# Mutations in a helical minibinder against a peptidylprolyl isomerase

The binder covered the largely hydrophobic N-terminal helix of its target, an opisthokont peptidylprolyl isomerase, together with the charged loops and strand that followed it.

Target sequence: MKLTYILLICAFVAASAASDPKVKIGIKKRVENCTRKAKGGDLVHVHYRGALQDGTEFDSSYSRGTPFSFTLGARQVIKGWDQGILGMCEGEQRKLTIPPELGYGASGAGGGKIPPNAVLVFDTELVKIEPRSGSEEL

Starting binder, 93 residues: HKKERKKEYKKNKKKYNKYMKKRLILYIIQILHTILVILIQQYVDKHGSKKEQIIVEIILVILTLFHIPFNYKMLRKVQKKINKLDHILQLLQ

In silico complex, binder last:
């Protein structure tokens, strides 16, 4: 087998690797008079339901009765959340379909609740935005 | 407002299609590179001397080695634009 043919195969493999996985976003409830959109650095309060692609629920903030809070864009949550929640209005609801590269990858999580290479489906509701510190502005 | 959202959607869809076309052109260039390399190699293997076969193989290897990273870089650049526009389009639907 000529080295040239091996390199041509490598070229096709490299070209297919140039594609990035991305979060698929569906707007479930739109907020028309949005006064504030979630930005990187904001403390956001989110209700969510997480399920596998087959519909098997693995987690929910609704069952706990309190929203989950995190700093948006700070890698405190899986990449799919930092991407998918960015720009949400208070009261907006989104369905996030997250490929494993933006979720828990080949490792999985939750002691097996989230298997390796799982696609995750989240229903999310942005309950509240606390803007990043503007204390020196106030 | 639904009307302005549709207008912005059409604008960004047009840009999206532009970059999709650029990606297709890059794939076509890679296919053409592949076909050309195969045809040259086969022709020289059939009609060339042993020295010519070695020289041509070395040249084709070098050209392909430079093609891979440049093509990957260009595809990555275009793919990033496509992903940004797709994100915007998803929010505008």
């Amino acid at each position: 087998m000529k080295l040239t043919y091996i390199l041509l195969i490598c070229a096709f493999v490299a070209a297919s690797a140039a594609s990035d996985p991305k979060v698929k976003i569906g707007i479930k409830k739109r907020v028309e008079n949005c006064t504030r959109k979630a930005k990187g650095g904001d403390l956001v309060h989110v209700h969510y339901r997480g399920a596998l692609q087959d519909g098997t629920e693995f987690d929910s903030s609704y069952s706990r009765g309190t929203p989950f809070s995190f700093t948006l864009g700070a890698r405190q949550v899986i990449k799919g959340w930092d991407q998918g929640i960015l720009g949400m209005c208070e009261g907006e609801q989104r369905k996030l379909t997250i490929p494993p590269e933006l979720g828990y990858g080949a490792s999985g999580a939750g002691g097996g609740k989230i298997p390796p290479n799982a696609v995750l489906v989240f229903d999310t509701e942005l309950v509240k935005i606390e803007p990043r510190s503007g204390s020196e502005e106030l | 407002h639904k009307k302005e959202r549709k207008k912005e959607y059409k604008k960004n869809k047009k840009k999206y299609n532009k970059y999709m076309k650029k990606r297709l052109i890059l794939y076509i260039i890679q296919i053409l590179h592949t076909i050309l390399v195969i045809l040259i190699q086969q022709y020289v293997d059939k009609h060339g001397s042993k020295k010519e076969q070695i020289i041509v193989e070395i040249i084709l290897v070098i050209l392909t080695l430079f093609h891979i990273p440049f093509n990957y870089k260009m595809l990555r650049k275009v793919q990033k634009k496509i992903n940004k526009l797709d994100h915007i389009l998803q929010l505008l639907q």

All structures and effects on binding were computed rather than measured. Each variant was compared with the current lead, initially the starting binder. Residues below belong to the binder unless assigned to the target.

## Val61→Ser

In the Val61→Ser variant, the binder's predicted hold on the target was stronger. Valine, in the second helix, had rested against target Leu3 and Leu7; serine reached only the former. Ile68 gained contact with target Cys10, while Glu57 exchanged its salt bridge to target Lys2 for packing. The smaller side chain may have let the helices settle differently. This variant became the current lead.

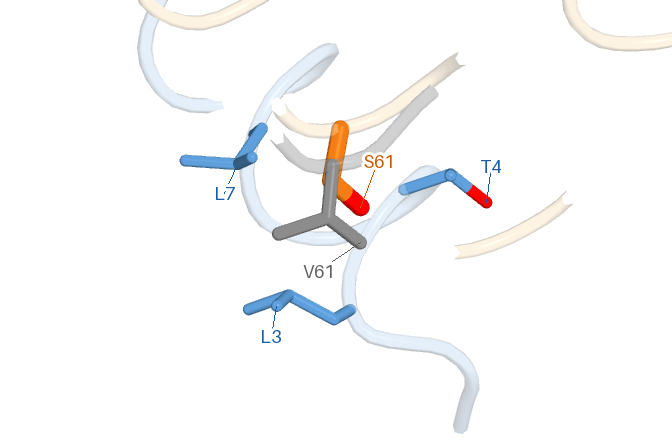
Val61→Ser, with the old side chain gray, the new one orange, and target Leu3, Thr4 and Leu7 blue. In every panel, a dashed line is a polar contact in that particular model; the text goes by what most predictions agree on, which may be fewer bonds.

## Asn71→His

With Asn71→His, binding was predicted to be comparable. Both side chains only grazed target Ala15, suggesting that this second-helix position contributed little. The mutation was not retained.

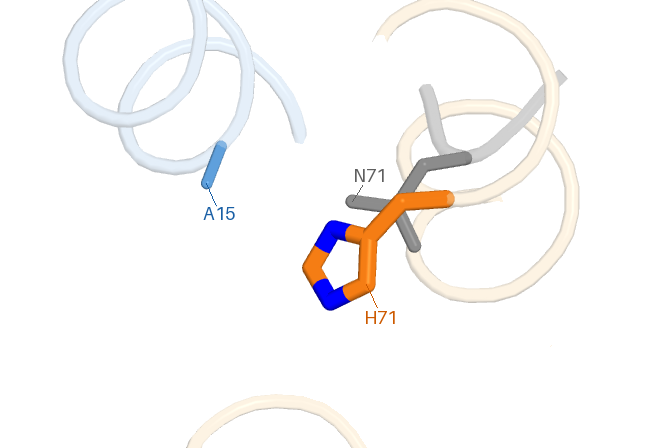
Asn71→His beside target Ala15.

## Glu57→Phe, Leu65→Tyr, Tyr72→Arg and Leu75→Tyr

As a result of these four mutations, predicted affinity decreased sharply, and they were dropped. Glu57 had hydrogen-bonded to the backbone of target Leu3, Leu65 had brushed target Leu7, and Tyr72 and Leu75 had covered the target's alanine-rich stretch. That surface may suit added charge or bulk poorly, but the variant could not be placed reliably enough to tell.

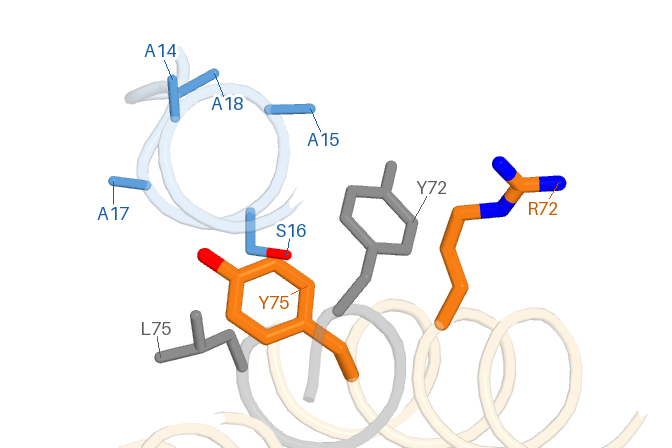
Tyr72→Arg and Leu75→Tyr with target residues Ala14 to Ala18.

## Gln79→His and His87→Tyr

Once Gln79→His and His87→Tyr were made, the modelled interaction was strengthened. His79 kept the contact with target Ser19 and added target Ala18. Where His87 had only skimmed the surface, Tyr87 lay against target Ile25 and hydrogen-bonded to the backbone of target Leu86, as suits a ring bearing a hydroxyl. Either mutation could have supplied the gain, and both entered the current lead.

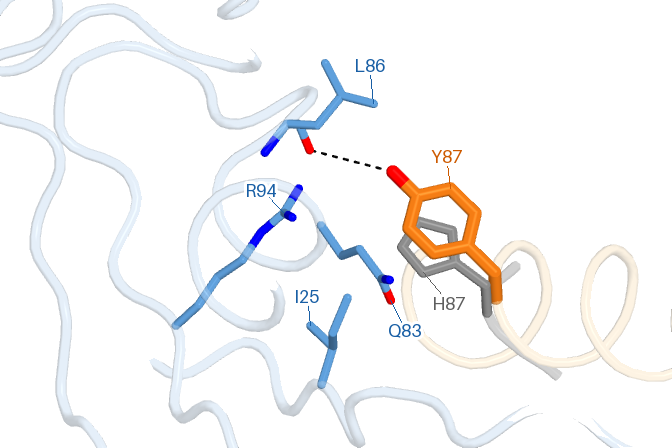
His87→Tyr among target Ile25, Gln83, Leu86 and Arg94.

## Gln30→Met and Asn83→Val

Gln30→Met with Asn83→Val was predicted to be strongly destabilizing for binding. In the first helix, methionine touched target Phe12 and Ala15 but could not reproduce glutamine's hydrogen bond to the backbone of target Ala11. Val83 gave up faint contacts with target Asp20 and Lys22. Lost polarity at either site may have mattered, and neither mutation was kept.

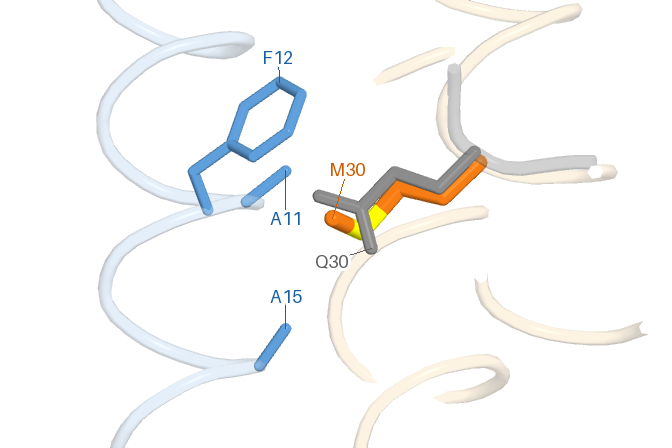
Gln30→Met with target Ala11, Phe12 and Ala15.

## Arg5→His, Thr64→Ile, Leu75→Phe and Leu92→Glu

In this variant, the computed hold on the target was far weaker. His5 lost arginine's salt bridge to target Glu32 and its packing against target Arg30, a plausible but unisolated cause. Ile64 added contact with target Thr4, although Ile38 left target Leu8. Phe75 and Glu92 found no new partners. The set was discarded.

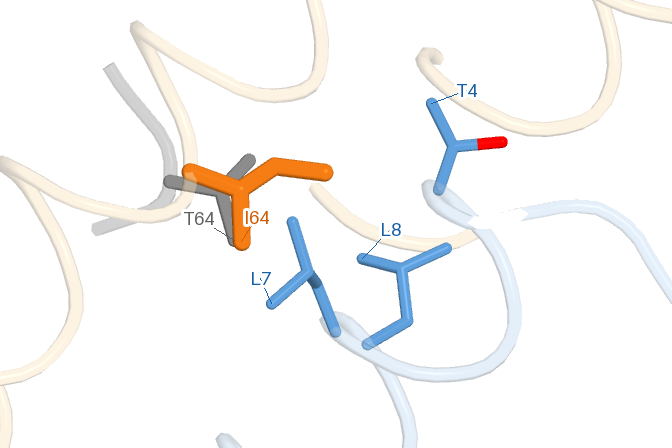
Thr64→Ile with target Thr4, Leu7 and Leu8.

## Asn71→Asp and Leu92→Met

With Asn71→Asp and Leu92→Met, binding was expected to be poorer, and the current lead stood. The positions remained marginal neighbours of target Ala15 and Arg30, respectively. Arg5 lost its salt bridge to target Glu32, which may have contributed, but the local contacts did not explain why.

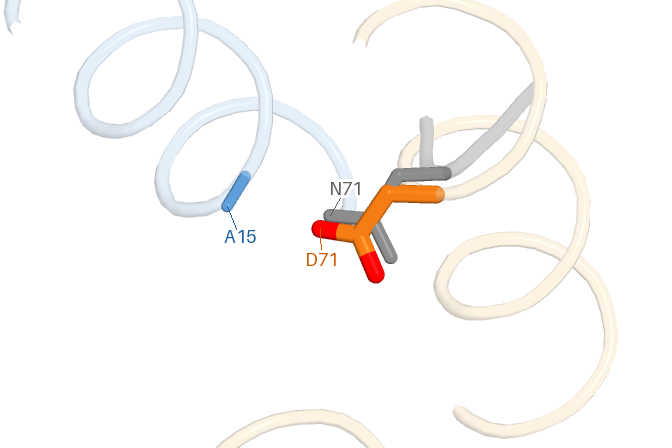
Asn71→Asp beside target Ala15.

## Leu91→Val

After Leu91→Val, predicted affinity held. Near the end of the second helix, the shorter side chain no longer reached target Ile27, but the backbone hydrogen bond to target Arg30 survived. The lost packing therefore seemed dispensable. The current lead was unchanged.

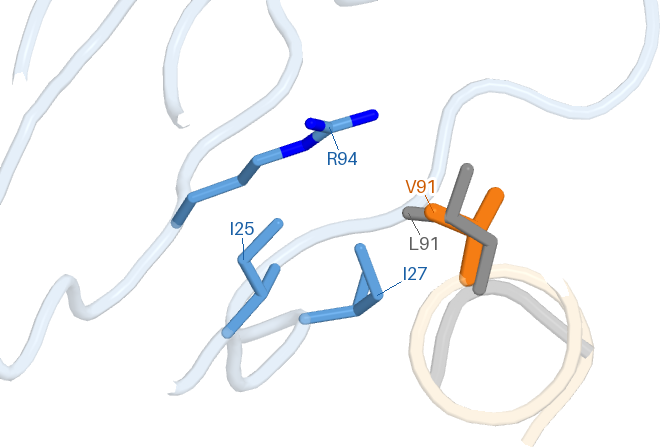
Leu91→Val with target Ile25, Ile27 and Arg94.

## Gln30→Leu and Ser61→Val

Once Gln30→Leu and Ser61→Val were made, the modelled interaction remained about as strong as in the current lead. Leu30 stayed against target Phe12 without the hydrogen bond to target Ala11, so that bond was apparently not essential. Val61 regained target Leu7, while Glu57 lost its hydrogen bond to target Leu3. Added packing may have offset the polar losses. Neither mutation was adopted.

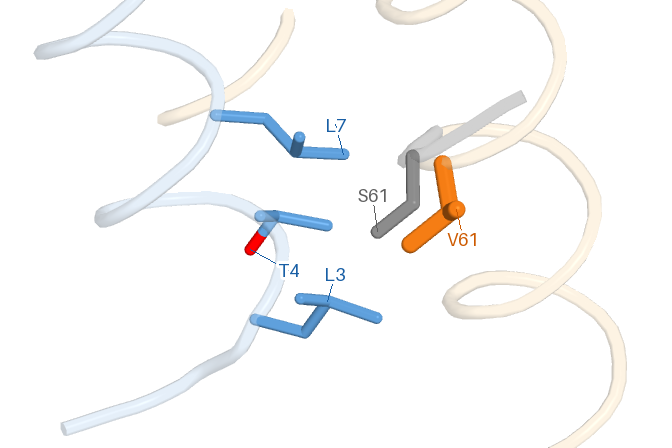
Ser61→Val with target Leu3, Thr4 and Leu7.

## Arg5→Tyr, Ile68→Leu, Tyr87→His and Leu92→Ala

This combination was predicted to be severely destabilizing for binding and was set aside. Leu92 had been peripheral, but Arg5 had paired with target Glu32, Ile68 had covered target Cys10 and Ala11, and Tyr87 had engaged target Ile25 and Leu86. No trustworthy arrangement of the complex emerged to show which contacts had failed.

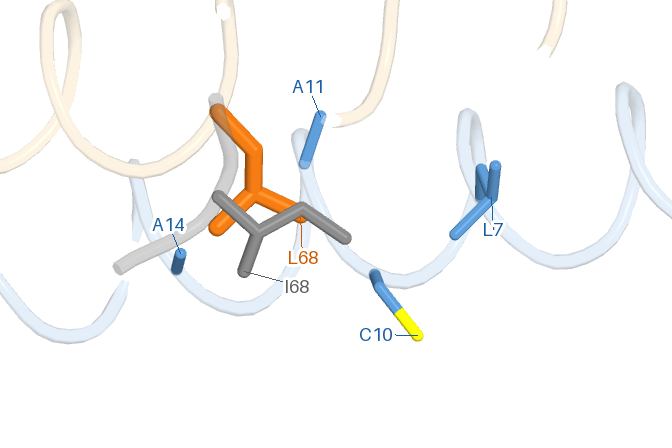
Ile68→Leu with target Leu7, Cys10, Ala11 and Ala14.

## Leu75→Gln, Val78→Ile, His79→Gln and Asn83→Asp

In this variant, the predicted hold was weaker. Polar Gln75 only brushed target Ala15, where leucine had packed, and Gln79 lost target Ala18. Asp83 formed a salt bridge with target Lys22 but approached target Asp20, so repulsion may have cancelled the benefit. Position 78 stayed off the interface. None was carried forward.

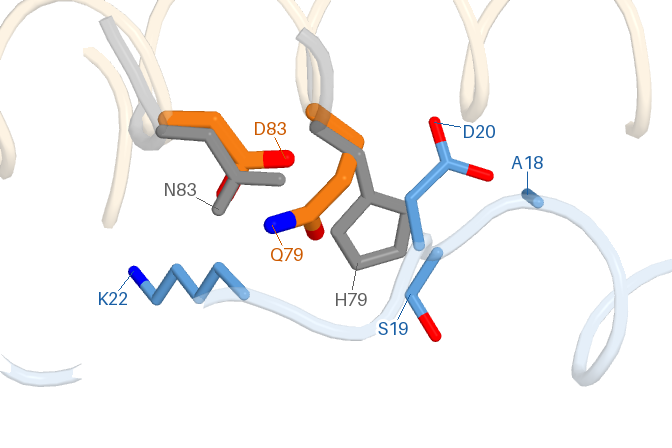
His79→Gln and Asn83→Asp with target Ala18, Ser19, Asp20 and Lys22.

## Arg76→Asn, Tyr87→Trp, Leu91→His and Gln93→Asn

With these mutations, predicted binding was much poorer, and they were rejected. Arg76 had bonded to the backbone of target Ala18 and formed a salt bridge with target Asp20, which neutral asparagine cannot do. The other positions had held target Ile25, Ile27, Arg30 and Leu86. The binder's placement became too uncertain to assign a cause.

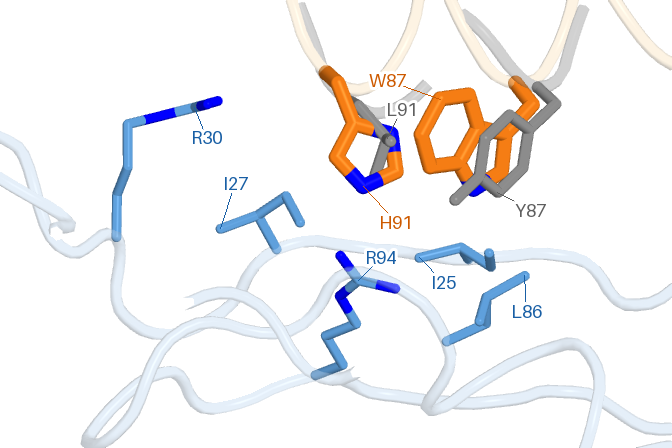
Tyr87→Trp and Leu91→His, overlaid on the earlier design's pose, with target Ile25, Ile27, Arg30 and Leu86.

## Ser61→Tyr

As a result of Ser61→Tyr, computed affinity fell steeply. Tyrosine reached target Leu7 as well as Leu3, but hydrogen bonds from Gln41 to target Thr4 and from Glu57 to target Leu3 disappeared, and Ile38 left target Leu8. The large ring probably crowded the helices apart. Serine was kept.

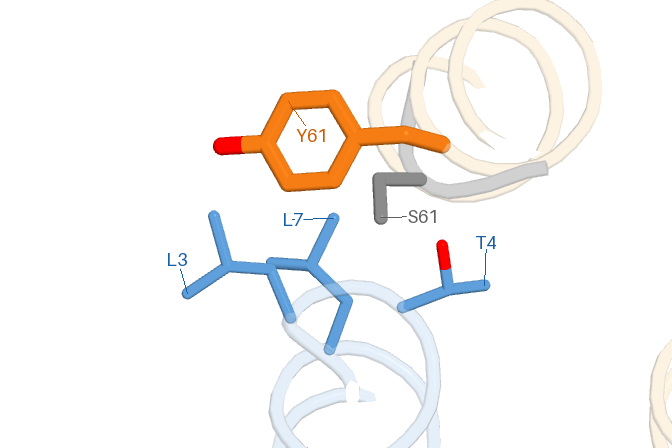
Ser61→Tyr with target Leu3, Thr4 and Leu7.

## Leu91→Tyr

Once Leu91→Tyr was made, the predicted interaction was badly undermined. The backbone hydrogen bond to target Arg30 persisted, but the side chain lay against target Lys37 instead of Ile27. Because valine had given up target Ile27 harmlessly, poor accommodation of the ring was the likelier cause. Tyrosine was not adopted.

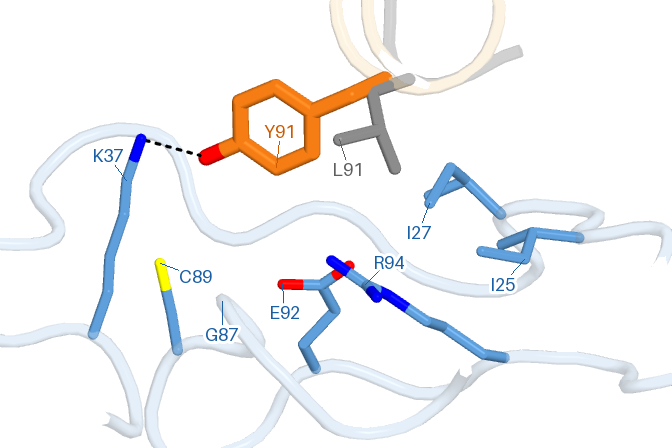
Leu91→Tyr with target residues including Ile25, Ile27, Lys37 and Arg94.

## Leu36→Ile, Pro69→Val, Phe70→Val and Leu91→Val

Together, these mutations were predicted to stabilize binding, and all entered the current lead. Val91 again lost target Ile27 and kept its backbone bond to target Arg30. Its neutrality alone pointed to the other positions, which had no persistent target contact before or after. Removing proline may have regularized the second helix, but the contacts did not explain the gain.

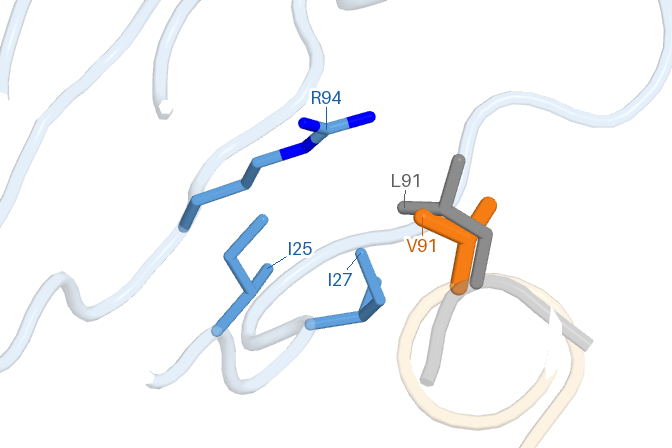
Leu91→Val near target Ile25, Ile27 and Arg94.

## Leu39→Ala and Gln42→Ile

In the Leu39→Ala and Gln42→Ile variant, the modelled hold was essentially unchanged. On the first helix, position 39 remained clear of the target and position 42 still only grazed target Tyr5. Neither mutation was retained.

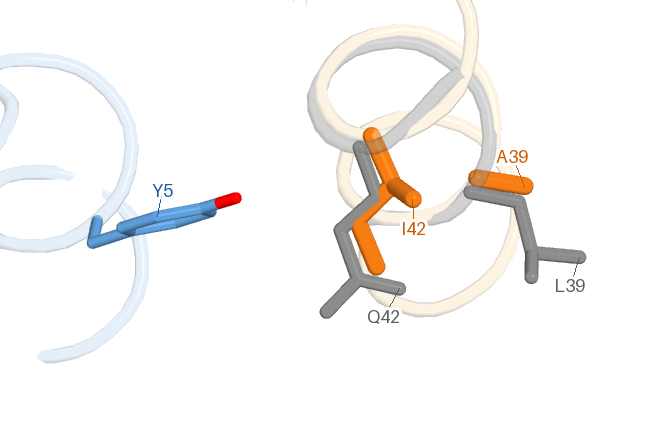
Gln42→Ile and Leu39→Ala with target Tyr5.

## Ile38→Leu and Glu57→Tyr

With Ile38→Leu and Glu57→Tyr, binding was expected to be far poorer. Leu38 lost target Tyr5 and Leu8, while Tyr57 met target Met1 instead of Lys2 and Leu3. The binder shifted, moving Thr34 from target Leu8 and Phe12 to Ile9. Either original side chain may have helped keep the helices in register, and both were left in place.

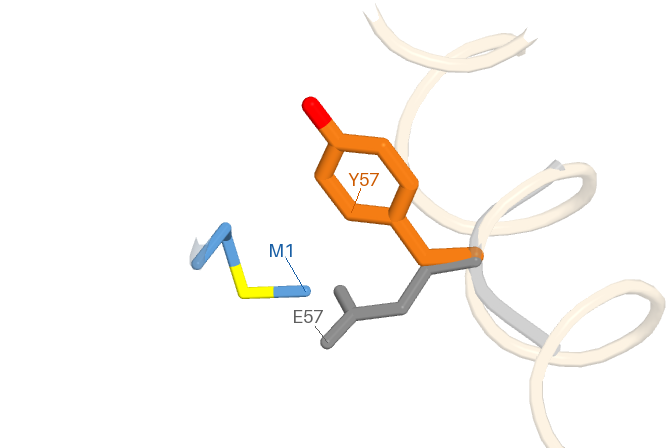
Glu57→Tyr beside target Met1, with the old binder overlaid on the new pose.

## Tyr72→Leu, Leu75→Gln, Tyr87→Trp and Gln93→Tyr

As a result of these mutations, predicted affinity decreased greatly. Trp87 spread across target Ile25, Leu86, Gly87 and Leu138, and Tyr93 kept the backbone bond to target Arg30. However, Leu72 lost target Ala18, Gln75 lost target Ala15, and Arg76 no longer hydrogen-bonded to target Ala18. Uncovering the alanines may have outweighed tryptophan's broader contact. The set was dropped.

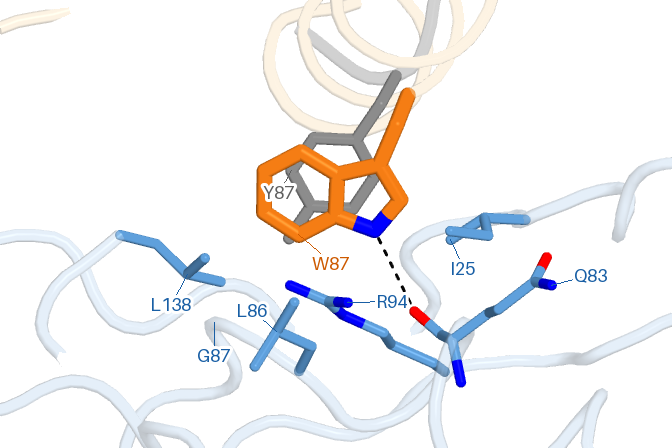
Tyr87→Trp with target Ile25, Gln83, Leu86, Gly87, Arg94 and Leu138.

## Gln42→Ile and His47→Tyr

Once Gln42→Ile and His47→Tyr were made, the computed interaction was preserved. Position 42 remained at the fringe of target Tyr5, and position 47 stayed outside the interface. Ser61 gained a hydrogen bond to target Thr4, perhaps balancing packing lost at target Tyr5 and Lys2. The current lead stood.

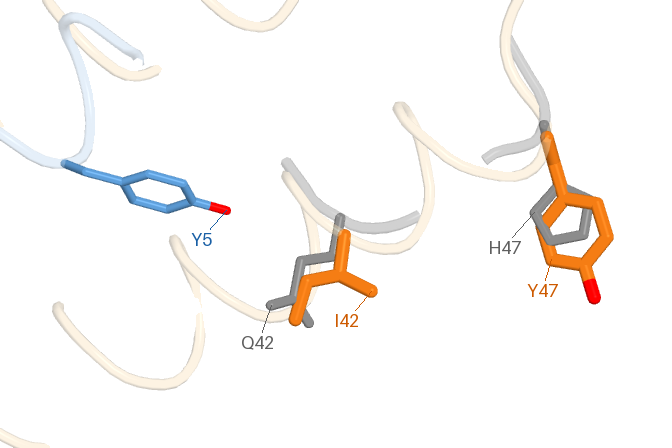
Gln42→Ile and His47→Tyr with target Tyr5.

## The final design and the target's preferences

The best design carried Leu36→Ile, Val61→Ser, Pro69→Val, Phe70→Val, Gln79→His, His87→Tyr and Leu91→Val. It was predicted to bind far better than the starting binder, with a confidently modelled interface.

Final sequence: HKKERKKEYKKNKKKYNKYMKKRLILYIIQILHTIIVILIQQYVDKHGSKKEQIIVEIILSILTLFHIVVNYKMLRKVHKKINKLDYILQVLQ

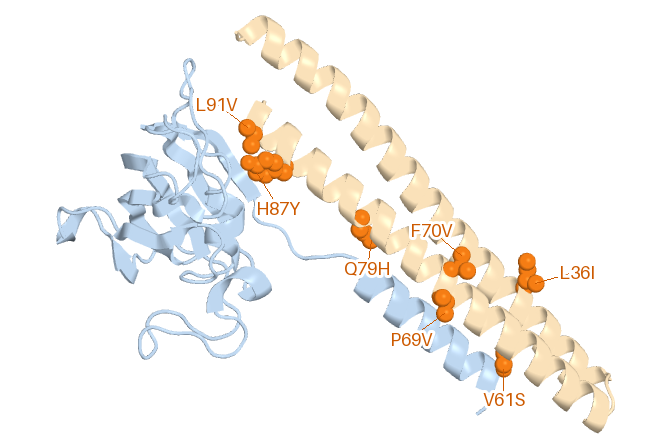
The final complex, with the target pale blue, the binder pale orange and side chains that differ from the start as orange spheres.

Along the target's N-terminal helix, the predictions favored compact, branched side chains at Thr34, Val37, Ile38, Thr64 and Ile68, with a small residue, preferably serine, at position 61. Polar Gln41, Asp45 and Glu57 engaged target Lys2 to Thr4, Gln30 met target Ala11 and Phe12, and aromatic Tyr72 and nonpolar Leu75 covered the alanines.

Beyond that helix, the favored design paired Arg76, Asp86 and Arg5 with target Asp20, Lys22 and Glu32, respectively. It placed the His79 ring against target Ala18 and Ser19, used Tyr87 and Gln90 for both packing and hydrogen bonding around target Ile25, and kept position 91 aliphatic. The predictions argued against tyrosine at position 61 or 91 and, less directly because those mutations came in groups, against polar replacements over the alanines or removal of Arg5, Glu57 or Arg76.